The target is an F5/8 type C domain-containing protein from Kribbella kalugense, possibly a single domain of it: MSAVGDTAPVLTVDLGTYKDVSQVDVYSGYGYPNVATGTVLTAFKVEGHTSAGWVQLGSYTANTRALVSTPVTSAAIDQIRLAITDPSSTTPDIARVYEVAAH

The starting design is a 67-residue minibinder: MRIDANLDLYSDGSFDITARVRSDDESEEDDLLPRGSIVRFTLRRAGRVVEFEVPADDDDEVRRRFR

Folding the sequences together gives this model.
Amino acid sequence: MSAVGDTAPVLTVDLGTYKDVSQVDVYSGYGYPNVATGTVLTAFKVEGHTSAGWVQLGSYTANTRALVSTPVTSAAIDQIRLAITDPSSTTPDIARVYEVAAH
Amino acid sequence: MRIDANLDLYSDGSFDITARVRSDDESEEDDLLPRGSIVRFTLRRAGRVVEFEVPADDDDEVRRRFR
């Protein structure tokens, strides 16, 4: 029963094996490509699971961009985790992520 | 490889997730994962957990709705 993330959405993607991922792209907001600014994820973290454990790949606050690209400079990862800490600046109980891409 | 996850979160704690794992380009040899590899998705929100698996295949799509 951790306080961290108890009410915040967490999406975990398990690749099944370790891979040399170079970048994680997160697309958020409503109405892409003309996304209304207040509908994008306001605060979130991108994490990767290495053989030594989870590492933070990127951490964003006050975000206004529909596309946020996080470089992966860690060892190979087998899981990607998106932790949404503030889903929207205008409607905090409504959020849209329409794509997460890993390269 | 692209992991397409459409995630809609609603004020009552419910959510929709649609997921697909597909190629970044037209060549299978450039894919991060071999075709047919299994990718597992977990979405945790407000004490609720949804887990499901999606094969890495351009035509496969998995949709889950949690209330």
């Amino acid at each position: 029963m951790s306080a961290v993330g108890d009410t915040a959405p967490v999406l975990t993607v398990d690749l099944g094996t370790y891979k040399d991922v170079s970048q994680v792209d997160v697309y958020s907001g409503y109405g892409y490509p003309n996304v209304a600014t207040g509908t994008v994820l306001t605060a979130f973290k991108v994490e990767g699971h290495t053989s030594a454990g989870w590492v933070q790949l990127g951490s964003y606050t006050a975000n206004t961009r529909a596309l946020v690209s996080t470089p992966v400079t860690s060892a190979a990862i087998d899981q990607i985790r998106l932790a949404i800490t503030d889903p929207s600046s205008t409607t905090p109980d409504i959020a849209r992520v329409y794509e997460v891409a890993a390269h | 490889m692209r992991i397409d996850a459409n995630l809609d979160l609603y004020s009552d704690g419910s959510f929709d997730i649609t997921a697909r794992v597909r190629s970044d380009d037209e060549s299978e040899e450039d894919d991060l994962l071999p075709r047919g590899s299994i990718v597992r998705f977990t979405l945790r929100r407000a004490g609720r957990v949804v887990e499901f698996e999606v094969p890495a295949d351009d035509d496969d799509e998995v949709r889950r709705r949690f209330r």

The site centers on two target strands, Val10 to Asp14 and Ala95 to His103, and their neighboring loops. The binder's fourth strand forms backbone hydrogen bonds with the former, and its first and second strands with the latter. All structures and binding outcomes here are computer predictions, not measurements. Each round makes substitutions in the current lead, initially the starting design, and is compared with it.

What happens with serine in place of Asp4, phenylalanine in place of Leu7, threonine in place of Ser11 and alanine in place of Val39? The combination is computed to be strongly unfavorable. Ser4 removes a like-charge clash with target Glu99, but Phe7, while packing against target Ile84 and Val97, loses the backbone bond to Val97. Position 11 loses its bond to target Asp93, and binder Asp8 its salt bridge to target Arg96. Weaker strand pairing may be responsible, though no substitution can be singled out.

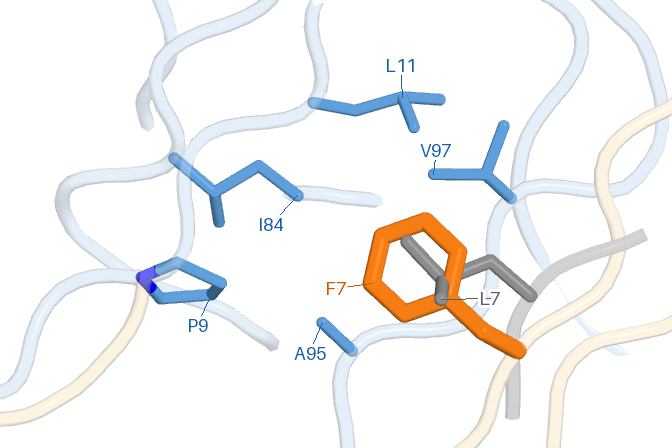
Phenylalanine in place of Leu7 near target Ile84 and Val97, with the old side chain gray, the new one orange and target residues blue. Here and below, any dashes link polar atoms that lie close in one sampled model; the text goes by what most predictions agree on, which may be fewer bonds.

How does the binder fare with arginine in place of Asn6, glycine in place of Asp8, proline in place of Ser11 and asparagine in place of Arg40? It underperforms in silico. Arg6 gains a backbone bond to target Val97, and Asn40 keeps the one to target Asp14. However, Gly8 cannot form the salt bridge to target Arg96, and Pro11 loses the bond to target Asp93.

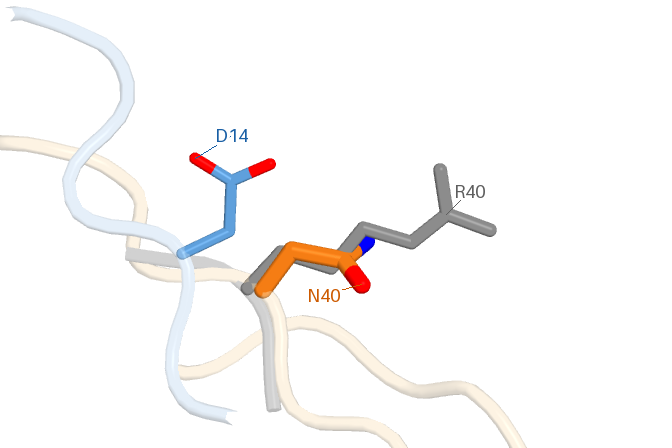
Asparagine in place of Arg40, beside target Asp14.

What about isoleucine in place of Arg44, on the fourth strand? This is computed to be unfavorable. The backbone bond to target Val10 survives, while binder Ser11 releases target Asp93 and binder Arg45 stops packing on target Pro9. The local contacts do not explain these shifts.

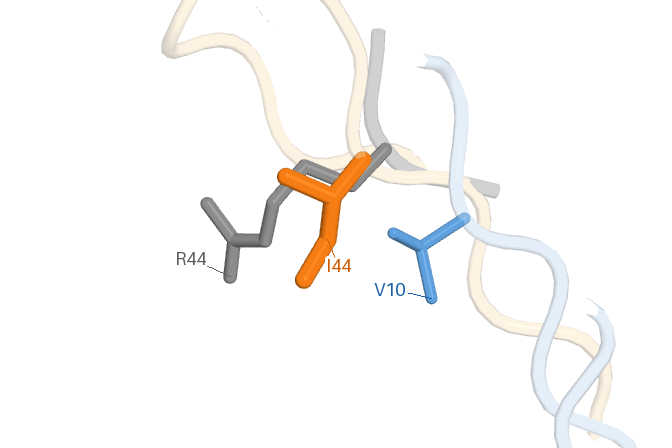
Isoleucine in place of Arg44, beside target Val10.

What follows from arginine in place of Asp8, on the second strand? The variant underperforms in silico. The salt bridge to target Arg96 disappears, and Arg8 only grazes target Tyr30 and Ala95, perhaps because like charges repel. Binder Arg22 gains a salt bridge to target Glu99, but binder Ser11 loses its bond to target Asp93.

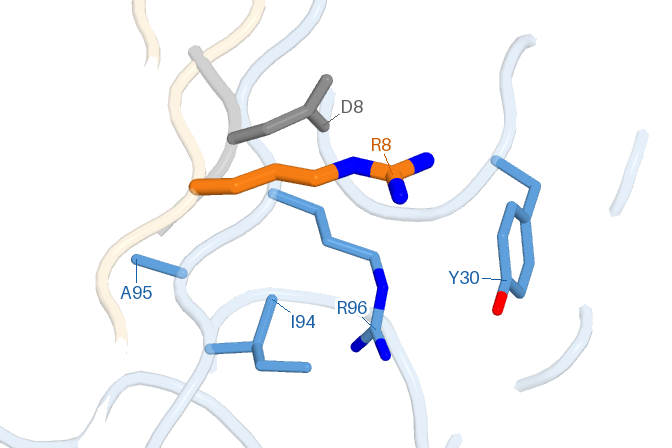
Arginine in place of Asp8, near target Tyr30, Ala95 and Arg96.

How does histidine in place of Arg45, on the fourth strand, compare? It outperforms in silico and becomes the current lead. His45 only brushes target Pro9, where arginine packed, so the benefit may be indirect. Binder Tyr10 now packs on target Ile94, and the first strand shifts: Ala5 takes over the backbone bond to target Val100, while Ile3 pairs with target Ala102. Binder Asp8 no longer bridges to target Arg96, so that bridge appears dispensable.

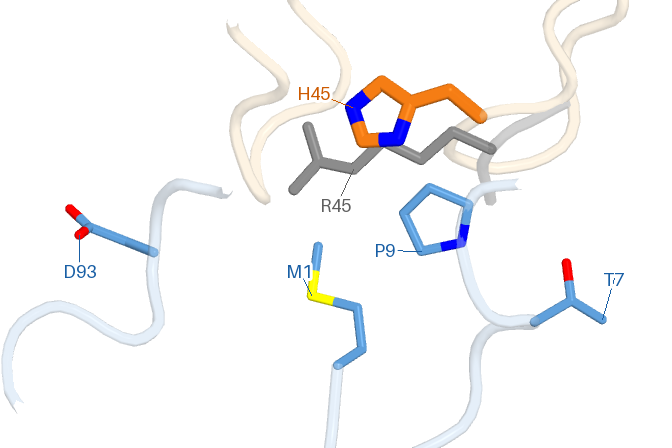
Histidine in place of Arg45, near target Thr7 and Pro9.

What comes of valine in place of Ile3, arginine in place of Ala5, glutamate in place of Asp8 and phenylalanine in place of Ile38? The set underperforms badly in silico. The first strand shifts again, pairing Val3 with target Val100 and Arg5 with target Tyr98. Val3 lacks isoleucine's packing on target Val13 and Leu15, while Glu8 and Phe38 make little contact. Arg5 lies against target Leu11 and Val100, a nonpolar patch that may suit a charge poorly.

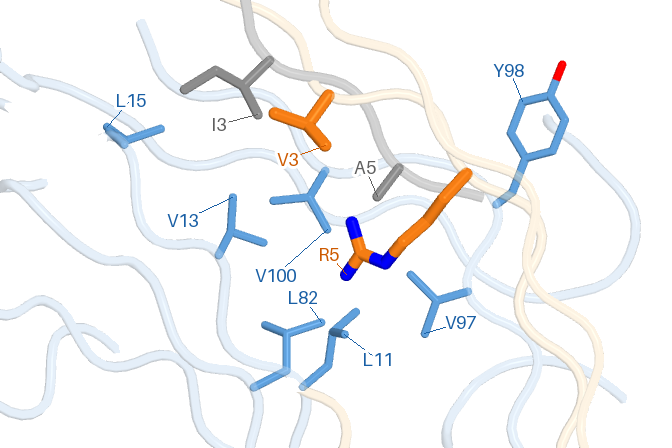
Arginine in place of Ala5 and valine in place of Ile3, near target Leu11, Val13 and Val100.

What is the effect of tyrosine in place of both Leu7 and Phe41, with phenylalanine in place of both Tyr10 and Leu32? It is computed to be highly unfavorable. Tyr7 trades packing on target Leu11 and Val97 for target Pro9 and Ala95, and Phe10 leaves target Ile94. Phe32 keeps a backbone hydrogen bond to target Lys19 but loses its packing there and on target Val21 and His103. Tyr41 stays on target Val13. The rings at 7 and 32 may fit less well than leucine.

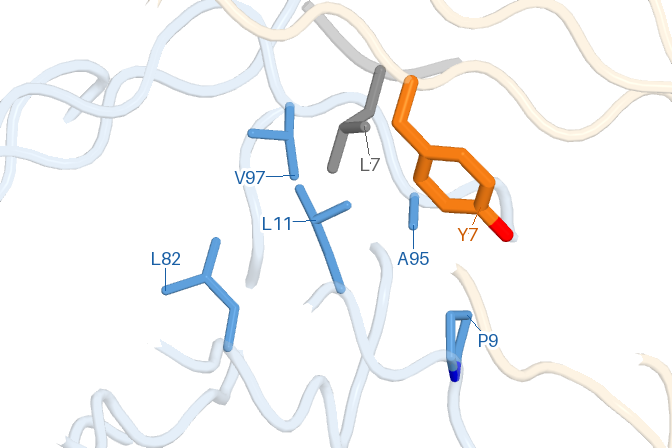
Tyrosine in place of Leu7, near target Pro9, Leu11, Ala95 and Val97.

And arginine in place of Ile3, serine in place of Leu7, phenylalanine in place of Tyr10 and asparagine in place of Asp31? This variant underperforms severely in silico, and no reliable bound arrangement emerges. Asp31 had no stable contact, but Ile3 covered target Val13 and Leu15, and Leu7 covered target Leu11 and Val97. Making both polar plausibly removes important hydrophobic packing.

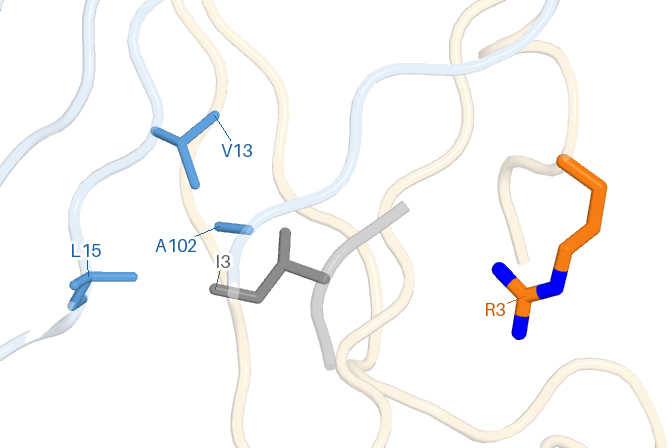
Arginine in place of Ile3, overlaid on the earlier design's pose near target Val13, Leu15 and Ala102.

Where does tyrosine in place of Arg40 leave the design? It performs about equally in silico, and the current lead stays. Both residues bond to target Asp14 through the backbone, which needs no particular side chain.

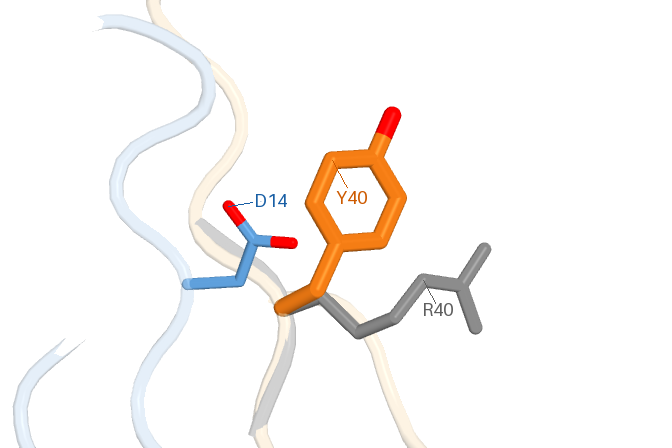
Tyrosine in place of Arg40, beside target Asp14.

What does proline in place of Ser11 do by itself? It is computed to be neutral and is not kept. This loop residue still packs on target Asp93 but loses the backbone bond, as expected for a residue with no amide hydrogen. That bond seems to matter little here.

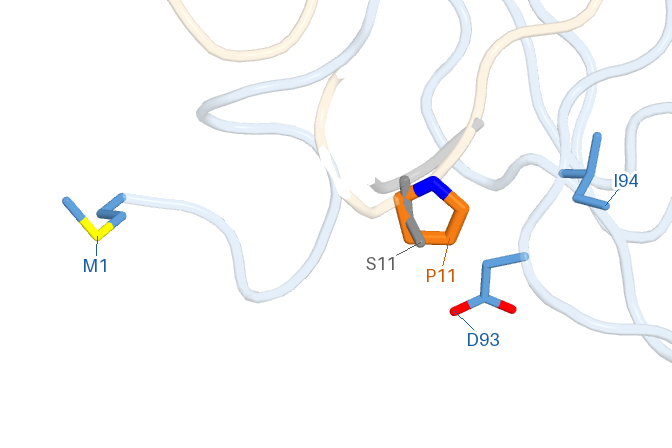
Proline in place of Ser11, near target Asp93 and Ile94.

What results from histidine in place of Arg2, on the first strand? The computed outcome is essentially unchanged, so Arg2 remains. The salt bridge to target Glu99 gives way to a hydrogen bond with it and packing on target Ala101, apparently an even exchange.

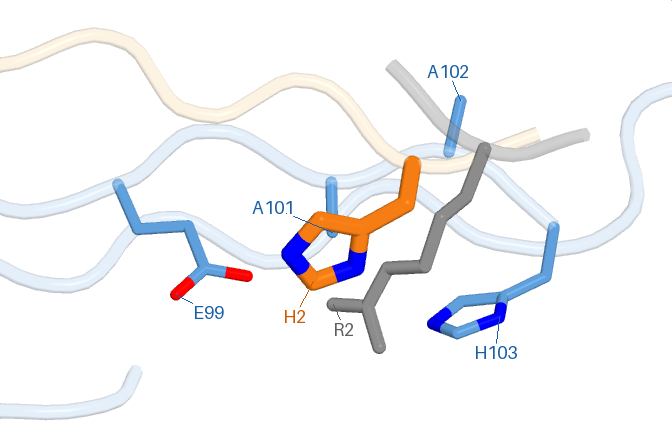
Histidine in place of Arg2, near target Glu99 and Ala101.

How does tyrosine in place of Phe41 fare alone? It matches the current lead in silico without replacing it. Either ring packs on target Val13, so the earlier setback involving Tyr41 probably arose from the accompanying substitutions or their combination.

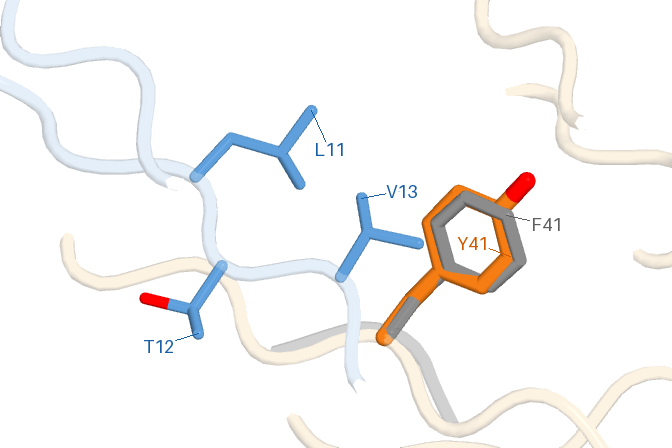
Tyrosine in place of Phe41, near target Leu11, Thr12 and Val13.

And alanine in place of Phe41? This is computed to be strongly unfavorable, with no dependable placement on the target. A methyl group probably cannot cover target Val13 as either ring does, and it may also leave the binder's own fold less supported.

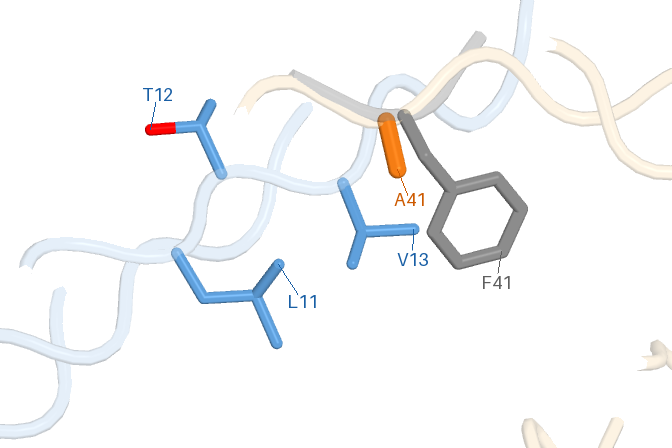
Alanine in place of Phe41, with target Leu11, Thr12 and Val13.

What happens with glutamate in place of Arg2, tyrosine in place of Leu9, methionine in place of Leu32 and asparagine in place of Phe41? The design underperforms by a wide margin in silico, and its position on the target is uncertain. Leu9 had packed on target Pro9, and Leu32 around target Lys19. Losing the ring at 41 could suffice, judging from alanine, and Glu2 may also repel target Glu99.

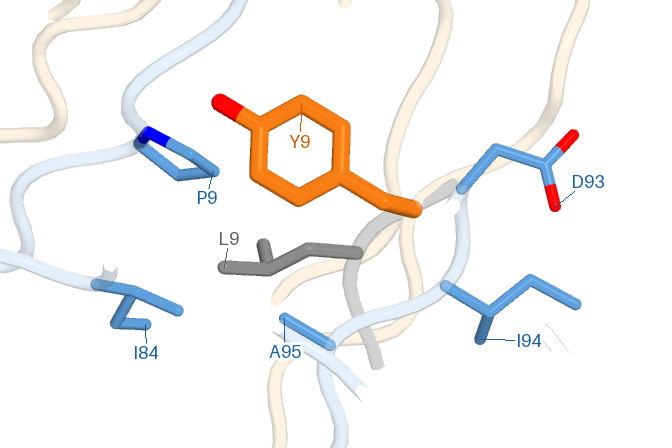
Tyrosine in place of Leu9, with target Pro9, Ile94 and Ala95.

What about leucine in place of Ala5, glutamate in place of Asp8, alanine in place of Leu9 and histidine in place of Phe66? Together they are computed to be favorable, and this design becomes the current lead. Leu5 packs on target Val97 and Tyr98 and bonds to the Tyr98 backbone, while binder Ile3 and Met1 pair with target Val100 and Ala102. Ala9 preserves the contacts with target Pro9 and Ala95, Glu8 makes only glancing contact, and His66 none that lasts. The Arg5 variant had the same pairing, so leucine's nonpolar packing may help, though its contribution is not isolated.

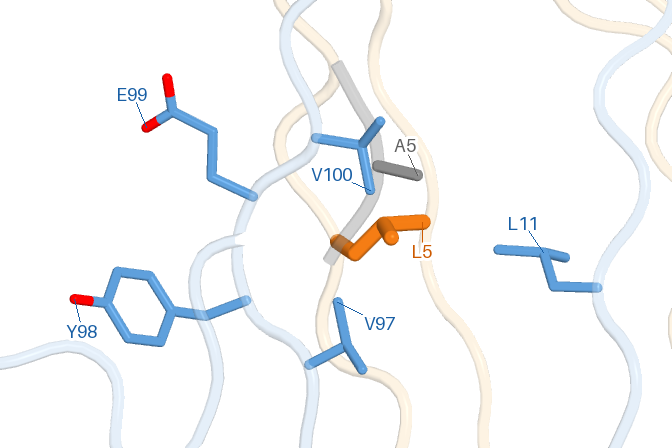
Leucine in place of Ala5, near target Leu11, Val97 and Tyr98.

What does proline in place of Ser11 do in this setting? In silico it makes no appreciable difference and is not carried forward. Serine has already lost its bond to target Asp93. Proline adds packing there, and binder Leu5 reaches target Leu11, without evident benefit.

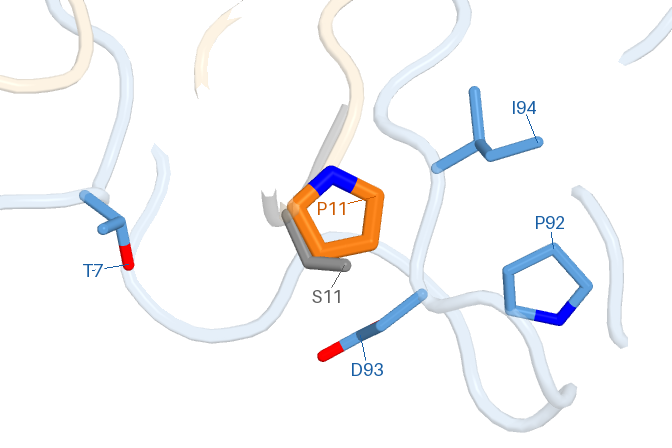
Proline in place of Ser11, near target Thr7 and Asp93.

What comes of glutamate in place of Asp12? The substitution is computed to be neutral, leaving the current lead in place. Neither acidic side chain at this loop position holds a stable contact with the target.

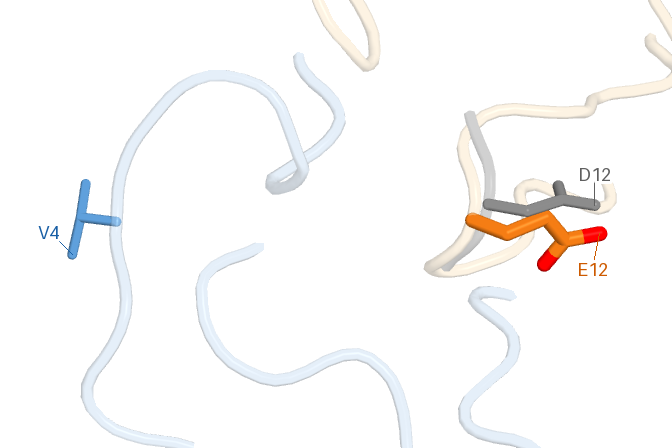
Glutamate in place of Asp12, with target Val4.

The best design overall carries Leu5, Glu8, Ala9, His45 and His66. It far outperforms the starting design in silico, with a confidently predicted interface: MRIDLNLEAYSDGSFDITARVRSDDESEEDDLLPRGSIVRFTLRHAGRVVEFEVPADDDDEVRRRHR

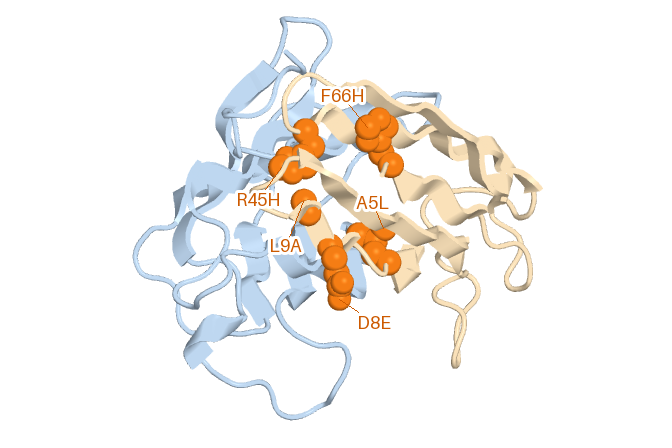
The final complex, with the target pale blue, the binder pale orange and side chains that differ from the start as orange spheres.

The predictions favor a binder that pairs with both target strands and covers their nonpolar side chains. Binder positions 1, 3, 5, 7 and 9 bond along the target backbone from Ala102 to Ala95, and positions 40, 42, 44 and 46 from target Asp14 to Asp6. The clearest preference is an aromatic ring at 41, over target Val13. Aliphatic residues appear to suit 3, 5, 7 and 32, although that evidence comes from combined substitutions. Binder Leu33 and Leu43 add packing on target Leu15 and Leu11, and Tyr10 on target Ile94. Histidine is favored over arginine at 45, arginine or histidine serves at 2 beside target Glu99, and positions 11, 12 and 40 tolerate the single substitutions tried.

The predictions argue against alanine at 41, arginine at 8 and isoleucine at 44. Less certainly, they discourage charged or polar residues at 3, 5, 7 and 41, and aromatic rings at 7 and 32.